The surface this nanobody covers is a patch of loops and helices on a CHY-type domain-containing protein from Dikarya. The loops present histidine, tryptophan, leucine and glutamate side chains, while a neighbouring helix adds serine, alanine and another glutamate.

The target sequence is: MSEAQTPTTADQAISPASPTAPAEEVAVVHGLEVTRLTQCAHWHSDRDIIAIRHKCCGRYYACISCHEALAQHEPAVWPRNERDAKAILCGNCRGELSIDEYLSCGSTCPTCKAAFNPGCANHYDLYFEME

The starting nanobody is: QLQLVESGGGLVQPGGSLRLSCEASGFTFSIIIYYWYRQAPGKQRELVAFITSRGTINYADSVKGRFTISRDNAKNTVYLQMNSLRPEDTAIYYCVTFLREGDDMNRYWGKGTPVTVSS

Predicted complex (target, then binder):
Amino acid sequence: MSEAQTPTTADQAISPASPTAPAEEVAVVHGLEVTRLTQCAHWHSDRDIIAIRHKCCGRYYACISCHEALAQHEPAVWPRNERDAKAILCGNCRGELSIDEYLSCGSTCPTCKAAFNPGCANHYDLYFEME
Amino acid sequence: QLQLVESGGGLVQPGGSLRLSCEASGFTFSIIIYYWYRQAPGKQRELVAFITSRGTINYADSVKGRFTISRDNAKNTVYLQMNSLRPEDTAIYYCVTFLREGDDMNRYWGKGTPVTVSS
């Protein structure tokens, strides 16, 4: 019988080196079987490389399904007047984007030019107030 | 078409055990994650447990220590062994998985298997 605990890799694969405001921050990404590029068991293609910081808890999750599986609270969306918040992590370069930057980036990291999954636009309303 | 068929539900006395099975068919790839959800009458659906193809397992606090999830990849089957059953475990139990379709991920649900824990 296997241990009932989530493996450390699934929930603790990426730890920040230091909790600081400068660019040397390393965000911790939660999820199921999270890779260094922030892919997860639900989304693991070469373009599934963003994580989103959730309004409800302030934590990065690799996807909404990872949040549903691991968080013990209902998700909340970022209100429209908070789009200057840094809430998107590029898994390729570890740069953080504001919500405004992410929504206007054309599925491409503005810093490192890595391609993101354009299908994520179908799910923006699970994270952000879109009106 | 991906189909999920649950079985093994029924009526059992408190303290008893049941083993649920869910067989997946109608696909040509490995299932990455199986979930068990349950829904009691008049209540919201809740996640009970999940297991991934790499062996990652999780349980809801309400069932931890009493329920065990496992899978047999050769049979495309996930199991839920339910021990020390209580009346509050009474629910319809659903097998759930995800299928990547294009740039999106679709959630597929079985029809459910009812479990009643009553003397």

All structures and outcomes here are computed predictions, so real binding may differ. Residues are numbered sequentially along each chain, without an antibody numbering scheme. Each mutant is built from and compared with the parent, meaning the best design so far. Replacements are always in the binder, whose three recognition loops are CDR1, CDR2 and CDR3.

Q: I32 in CDR1 only grazes the target's A41. What does I32L do?

A: The modelled interaction gets weaker, and the mutant has no reliable placement on the target. Leucine is the same size but branches differently, so shape may matter here, though such a faint contact explains little.

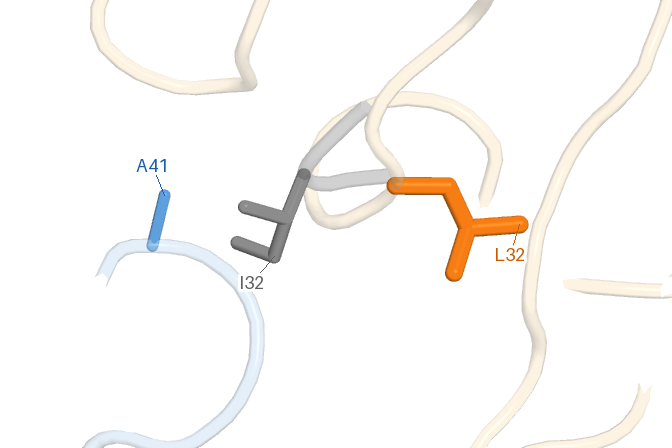
I32L beside target A41, with the old side chain in gray, the new one in orange and the target in blue. Only one of the repeated predictions is pictured each time, with dashes for its possible hydrogen bonds; the text follows the consensus of the predictions, so the two can differ.

Q: T56 in CDR2 rests against the target's E33 and hydrogen bonds to it. How does T56E fare?

A: It is predicted to impair binding, and its contacts are uncertain. A likely reason is that a small hydrogen bond donor gives way to a longer acid, which would repel E33.

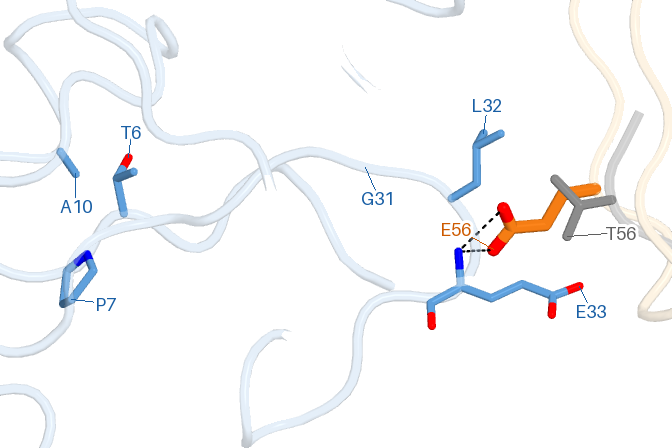
T56E with target G31, L32 and E33.

Q: Y59 in CDR2 makes no consistent contact with the target. What happens with Y59K?

A: The modelled interaction weakens, leaving no clear binding arrangement. The contacts do not explain this, although the tyrosine may support the nanobody's own structure.

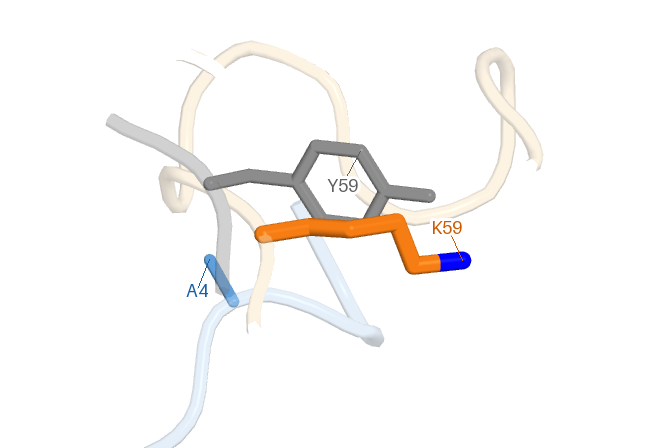
Y59K with target A4.

Q: F98 in CDR3 lies against the target's H42 and S65. What about F98H?

A: This replacement is predicted to impair binding. The new contacts cannot be assigned, but the smaller, more polar ring may give up packing without making a good hydrogen bond in return.

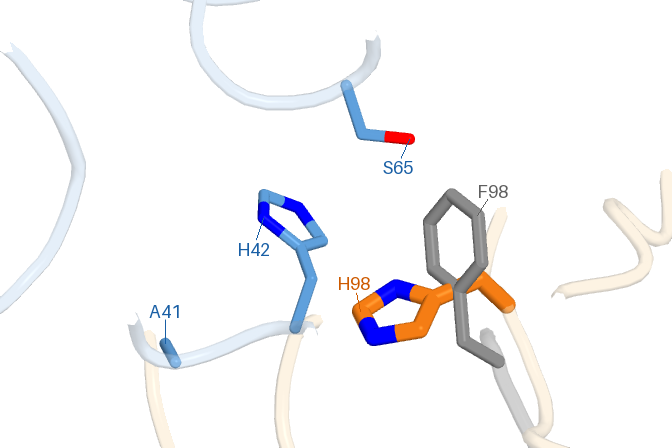
F98H with target A41, H42 and S65.

Q: I33 in CDR1 sits against target A41 and H42, while D103 in CDR3 brushes target W43, N117, P118 and G119. What comes of I33E with D103L?

A: The modelled interaction gets weaker, with no dependable geometry. Burying a charge at position 33 could be costly, as could exposing a leucine at 103, but the two effects cannot be separated.

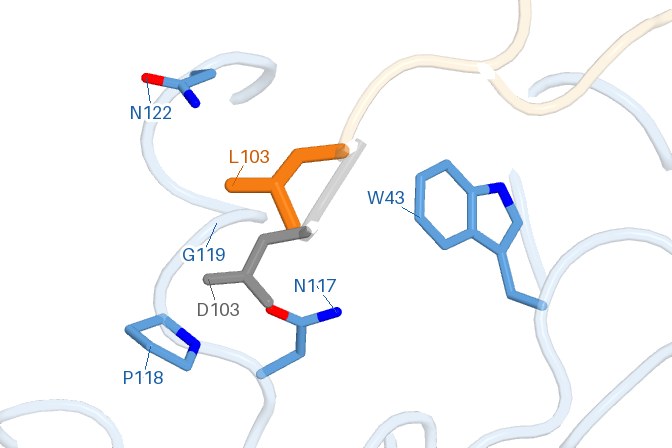
D103L with target W43, N117, P118 and G119.

Q: R54 in CDR2 leans on target E33. R100 in CDR3 lies against target W43 and forms a salt bridge with D48. How do R54L and R100S do together?

A: They are predicted to impair binding, and the mutant's position is unclear. Both remove a long, positive side chain near a target acid, so either could be responsible.

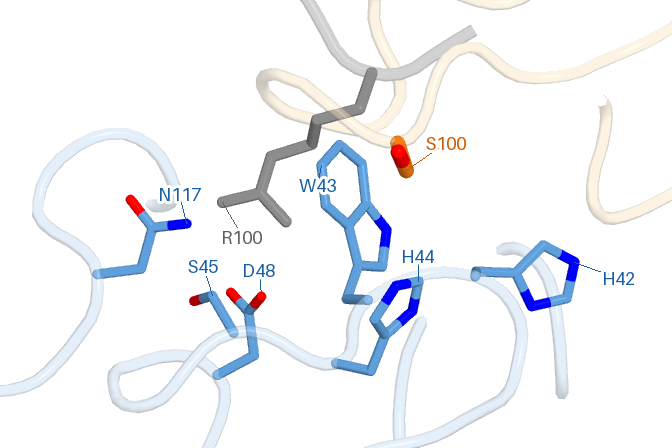
R100S with target H42, W43 and D48.

Q: Binder I33 touches target A41 and H42. What is the effect of I33Y?

A: The modelled interaction gets much weaker, and no convincing complex emerges. The space beside those residues probably cannot hold a large, rigid ring.

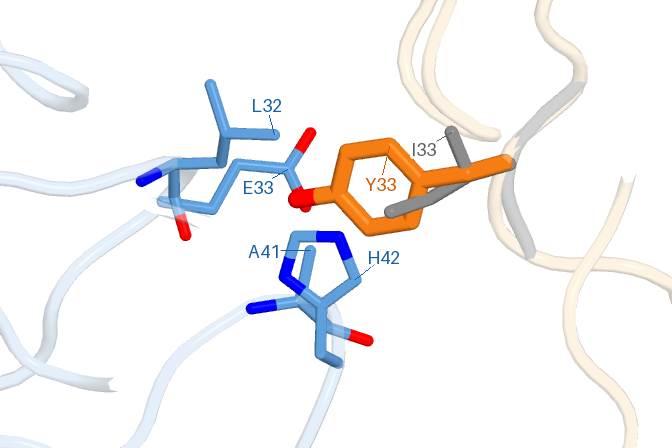
I33Y laid onto the parent's pose, with target L32, E33, A41 and H42.

Q: T52 in CDR2 contacts and hydrogen bonds to target E33, and R107 in CDR3 forms a salt bridge with target E68. What follows from T52Y plus R107N?

A: The pair is predicted to impair binding severely. With no trustworthy placement, the cause stays open: tyrosine may carry its hydroxyl too far to meet E33, while the short, neutral asparagine cannot form a salt bridge.

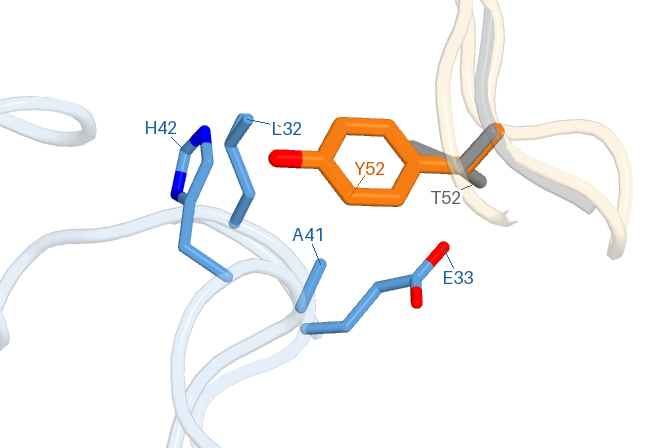
T52Y superimposed on the parent's pose, with target L32, E33, A41 and H42.

Q: Binder I33 meets target A41 and H42, and M105 in CDR3 nestles against target H42 and W43. What do I33V and M105K do?

A: Together they weaken the modelled interaction and leave the contacts unresolved. Valine trims away one carbon, and lysine puts a charge where methionine's nonpolar chain meets two rings. This mutant alone cannot apportion the loss.

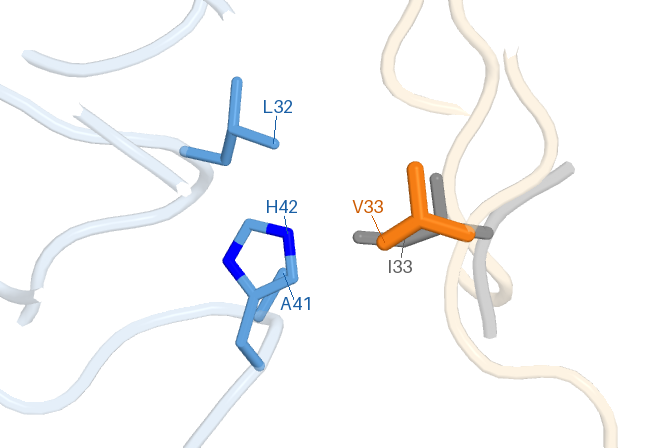
I33V with target L32, A41 and H42.

Q: Binder T56 touches target E33 and shares a hydrogen bond with it. How does T56W compare?

A: Tryptophan is predicted to impair binding, with no settled arrangement. Since both an acid and a large aromatic fall short here, threonine's compact shape and hydroxyl are probably what suit E33.

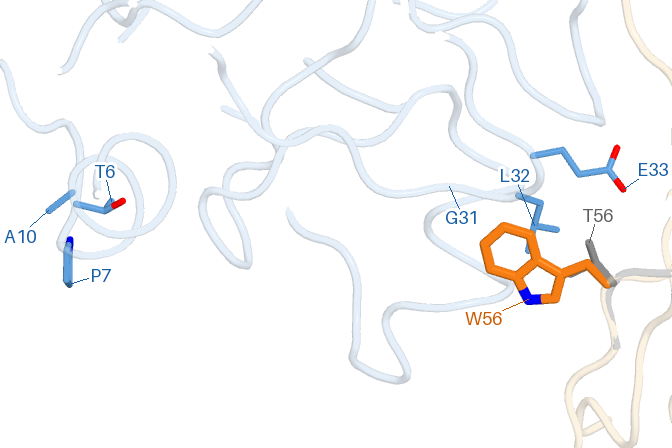
T56W with target G31, L32 and E33.

Q: Y35 in CDR1 hydrogen bonds to target H42. What does Y35M bring?

A: The modelled interaction becomes far weaker, and the binder cannot be placed reliably. Methionine lacks both the hydroxyl and the rigid ring, so the loss may reflect shape as well as hydrogen bonding.

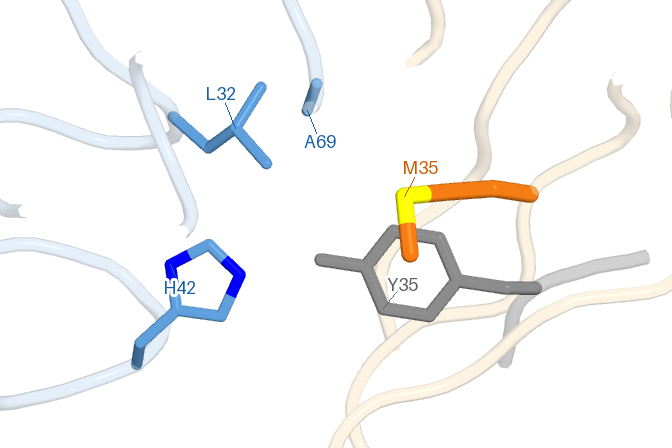
Y35M with target L32, H42 and A69.

Q: Binder F98 presses on target H42 and S65, while D103 skims target W43 and N117 to G119. What happens with F98L and D103G?

A: The combination is predicted to impair binding, and its geometry is uncertain. Leucine may lose ring packing while offering no polar bond, and glycine may loosen CDR3. The starting design is still the parent.

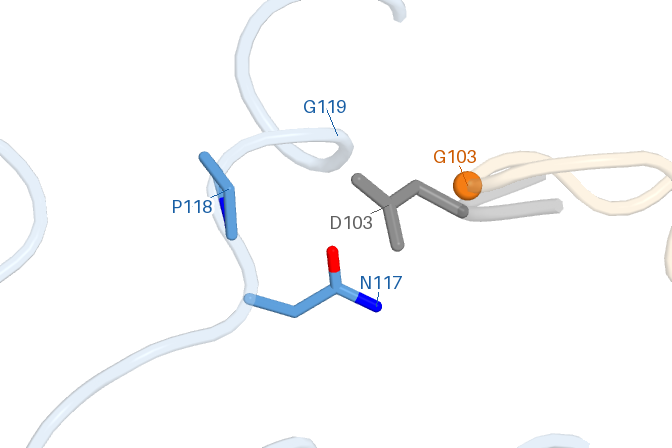
D103G with target N117, P118 and G119.

Q: Again, F98 rests on target H42 and S65, and D103 skims target W43 and N117 to G119. What happens with F98E and D103H?

A: The modelled interaction gets much stronger, and both replacements pass into the new parent. E98 lies against target H42 and hydrogen bonds to it, while H103 only brushes target W43, G119, N122 and H123.

The binder also shifts. Its I33 gains contact with target L32 and leaves A41, and its Y35 settles against L32 and A69. In the framework, Y37 loses a hydrogen bond to target E68, and L47 comes off A69. A carboxylate is a good partner for histidine's ring NH, which makes E98 a plausible contributor, but neither replacement is tested alone.

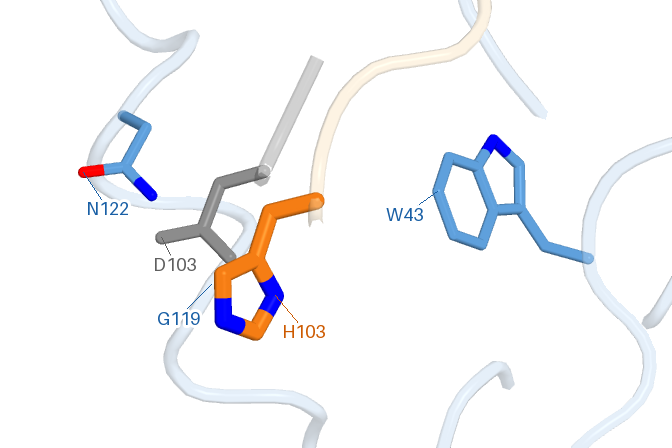
D103H with the old binder laid onto the new pose, beside target W43, G119 and N122.

Q: In this parent, T52 touches and hydrogen bonds to target E33, and E98 does the same with target H42. How do T52N and E98Q fare?

A: They are predicted to impair binding sharply, leaving no well-defined complex. Both amides can form hydrogen bonds, so polarity alone seems insufficient. Threonine's geometry, glutamate's charge or both may be needed.

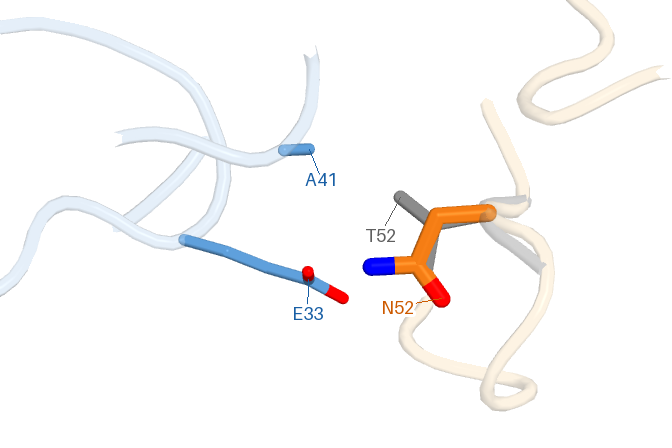
T52N overlaid on the parent's pose, with target E33 and A41.

Q: Binder I32 still makes only glancing contact with target A41. What does I32F do?

A: The modelled interaction gets much weaker, and the new contacts are unknown. With leucine also unfavourable, the loop may depend on isoleucine's shape, which branches close to the backbone.

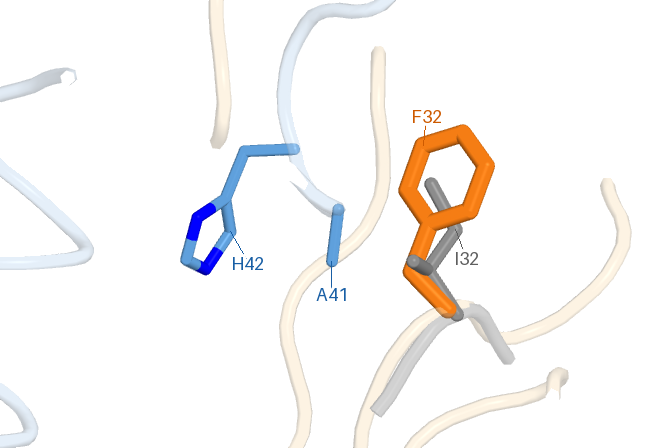
I32F with target A41 and H42.

Q: Binder I33 now sits against target L32 and H42. What does I33V do on its own?

A: It is predicted to improve binding and is carried forward. The binder shifts again: V33 keeps target L32 but leaves H42, binder I32 comes to rest on H42, and Y35 loses its hydrogen bond to that histidine. A smaller nonpolar side chain may let CDR1 seat more comfortably. This casts suspicion on M105K in the earlier pairing with I33V, though that mutant has a different parent.

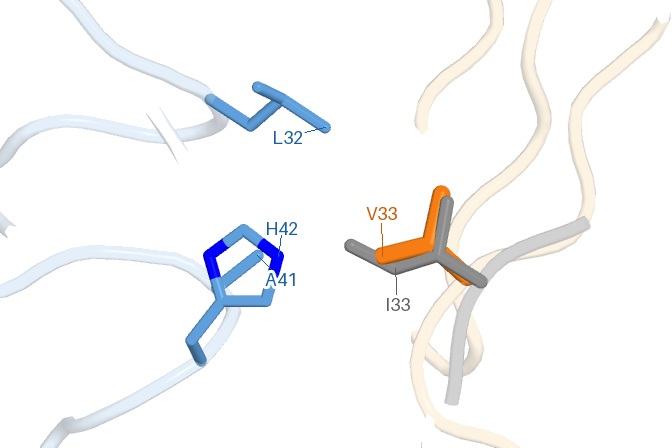
I33V alongside target L32, A41 and H42.

The best design overall carries I33V, F98E and D103H. Its interface is predicted with confidence, and its modelled interaction is far stronger than that of the start.

Its sequence is: QLQLVESGGGLVQPGGSLRLSCEASGFTFSIIVYYWYRQAPGKQRELVAFITSRGTINYADSVKGRFTISRDNAKNTVYLQMNSLRPEDTAIYYCVTELREGHDMNRYWGKGTPVTVSS

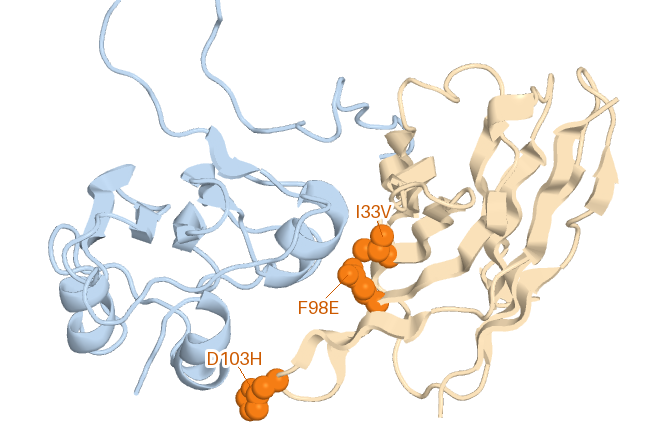
The whole final complex, with the target in pale blue, the binder in pale orange and the side chains that differ from the start as orange spheres.

So what does this target want from a binder? The predictions favour surrounding its H42 and W43 with a mix of polar bonds and close packing. Binder E98 hydrogen bonds to H42, I32 rests against it, and M105 covers both residues. R100 lies on W43 and hydrogen bonds to the H42 backbone. The case for glutamate at 98, arginine at 100 and methionine at 105 rests on these contacts and on paired replacements, and the role of H103 remains unclear.

At target E33, the predictions favour small hydroxyl side chains at binder positions 52 and 56, with R54 supplying a salt bridge. Target L32 takes a nonpolar cover of V33, Y35 and F50, with Y35 also reaching A69. Further out, binder R107 touches target E68 and D104 hydrogen bonds to H123, while framework Y37 and Q44 bond to the backbone of target A69 and Q72, respectively.

The predictions argue against large aromatics at binder positions 32, 33 and 56, and probably 52, and against an acid facing target E33. They also favour keeping the tyrosine at 35, and leaving I32 and Y59 in place even when their contacts look faint or absent.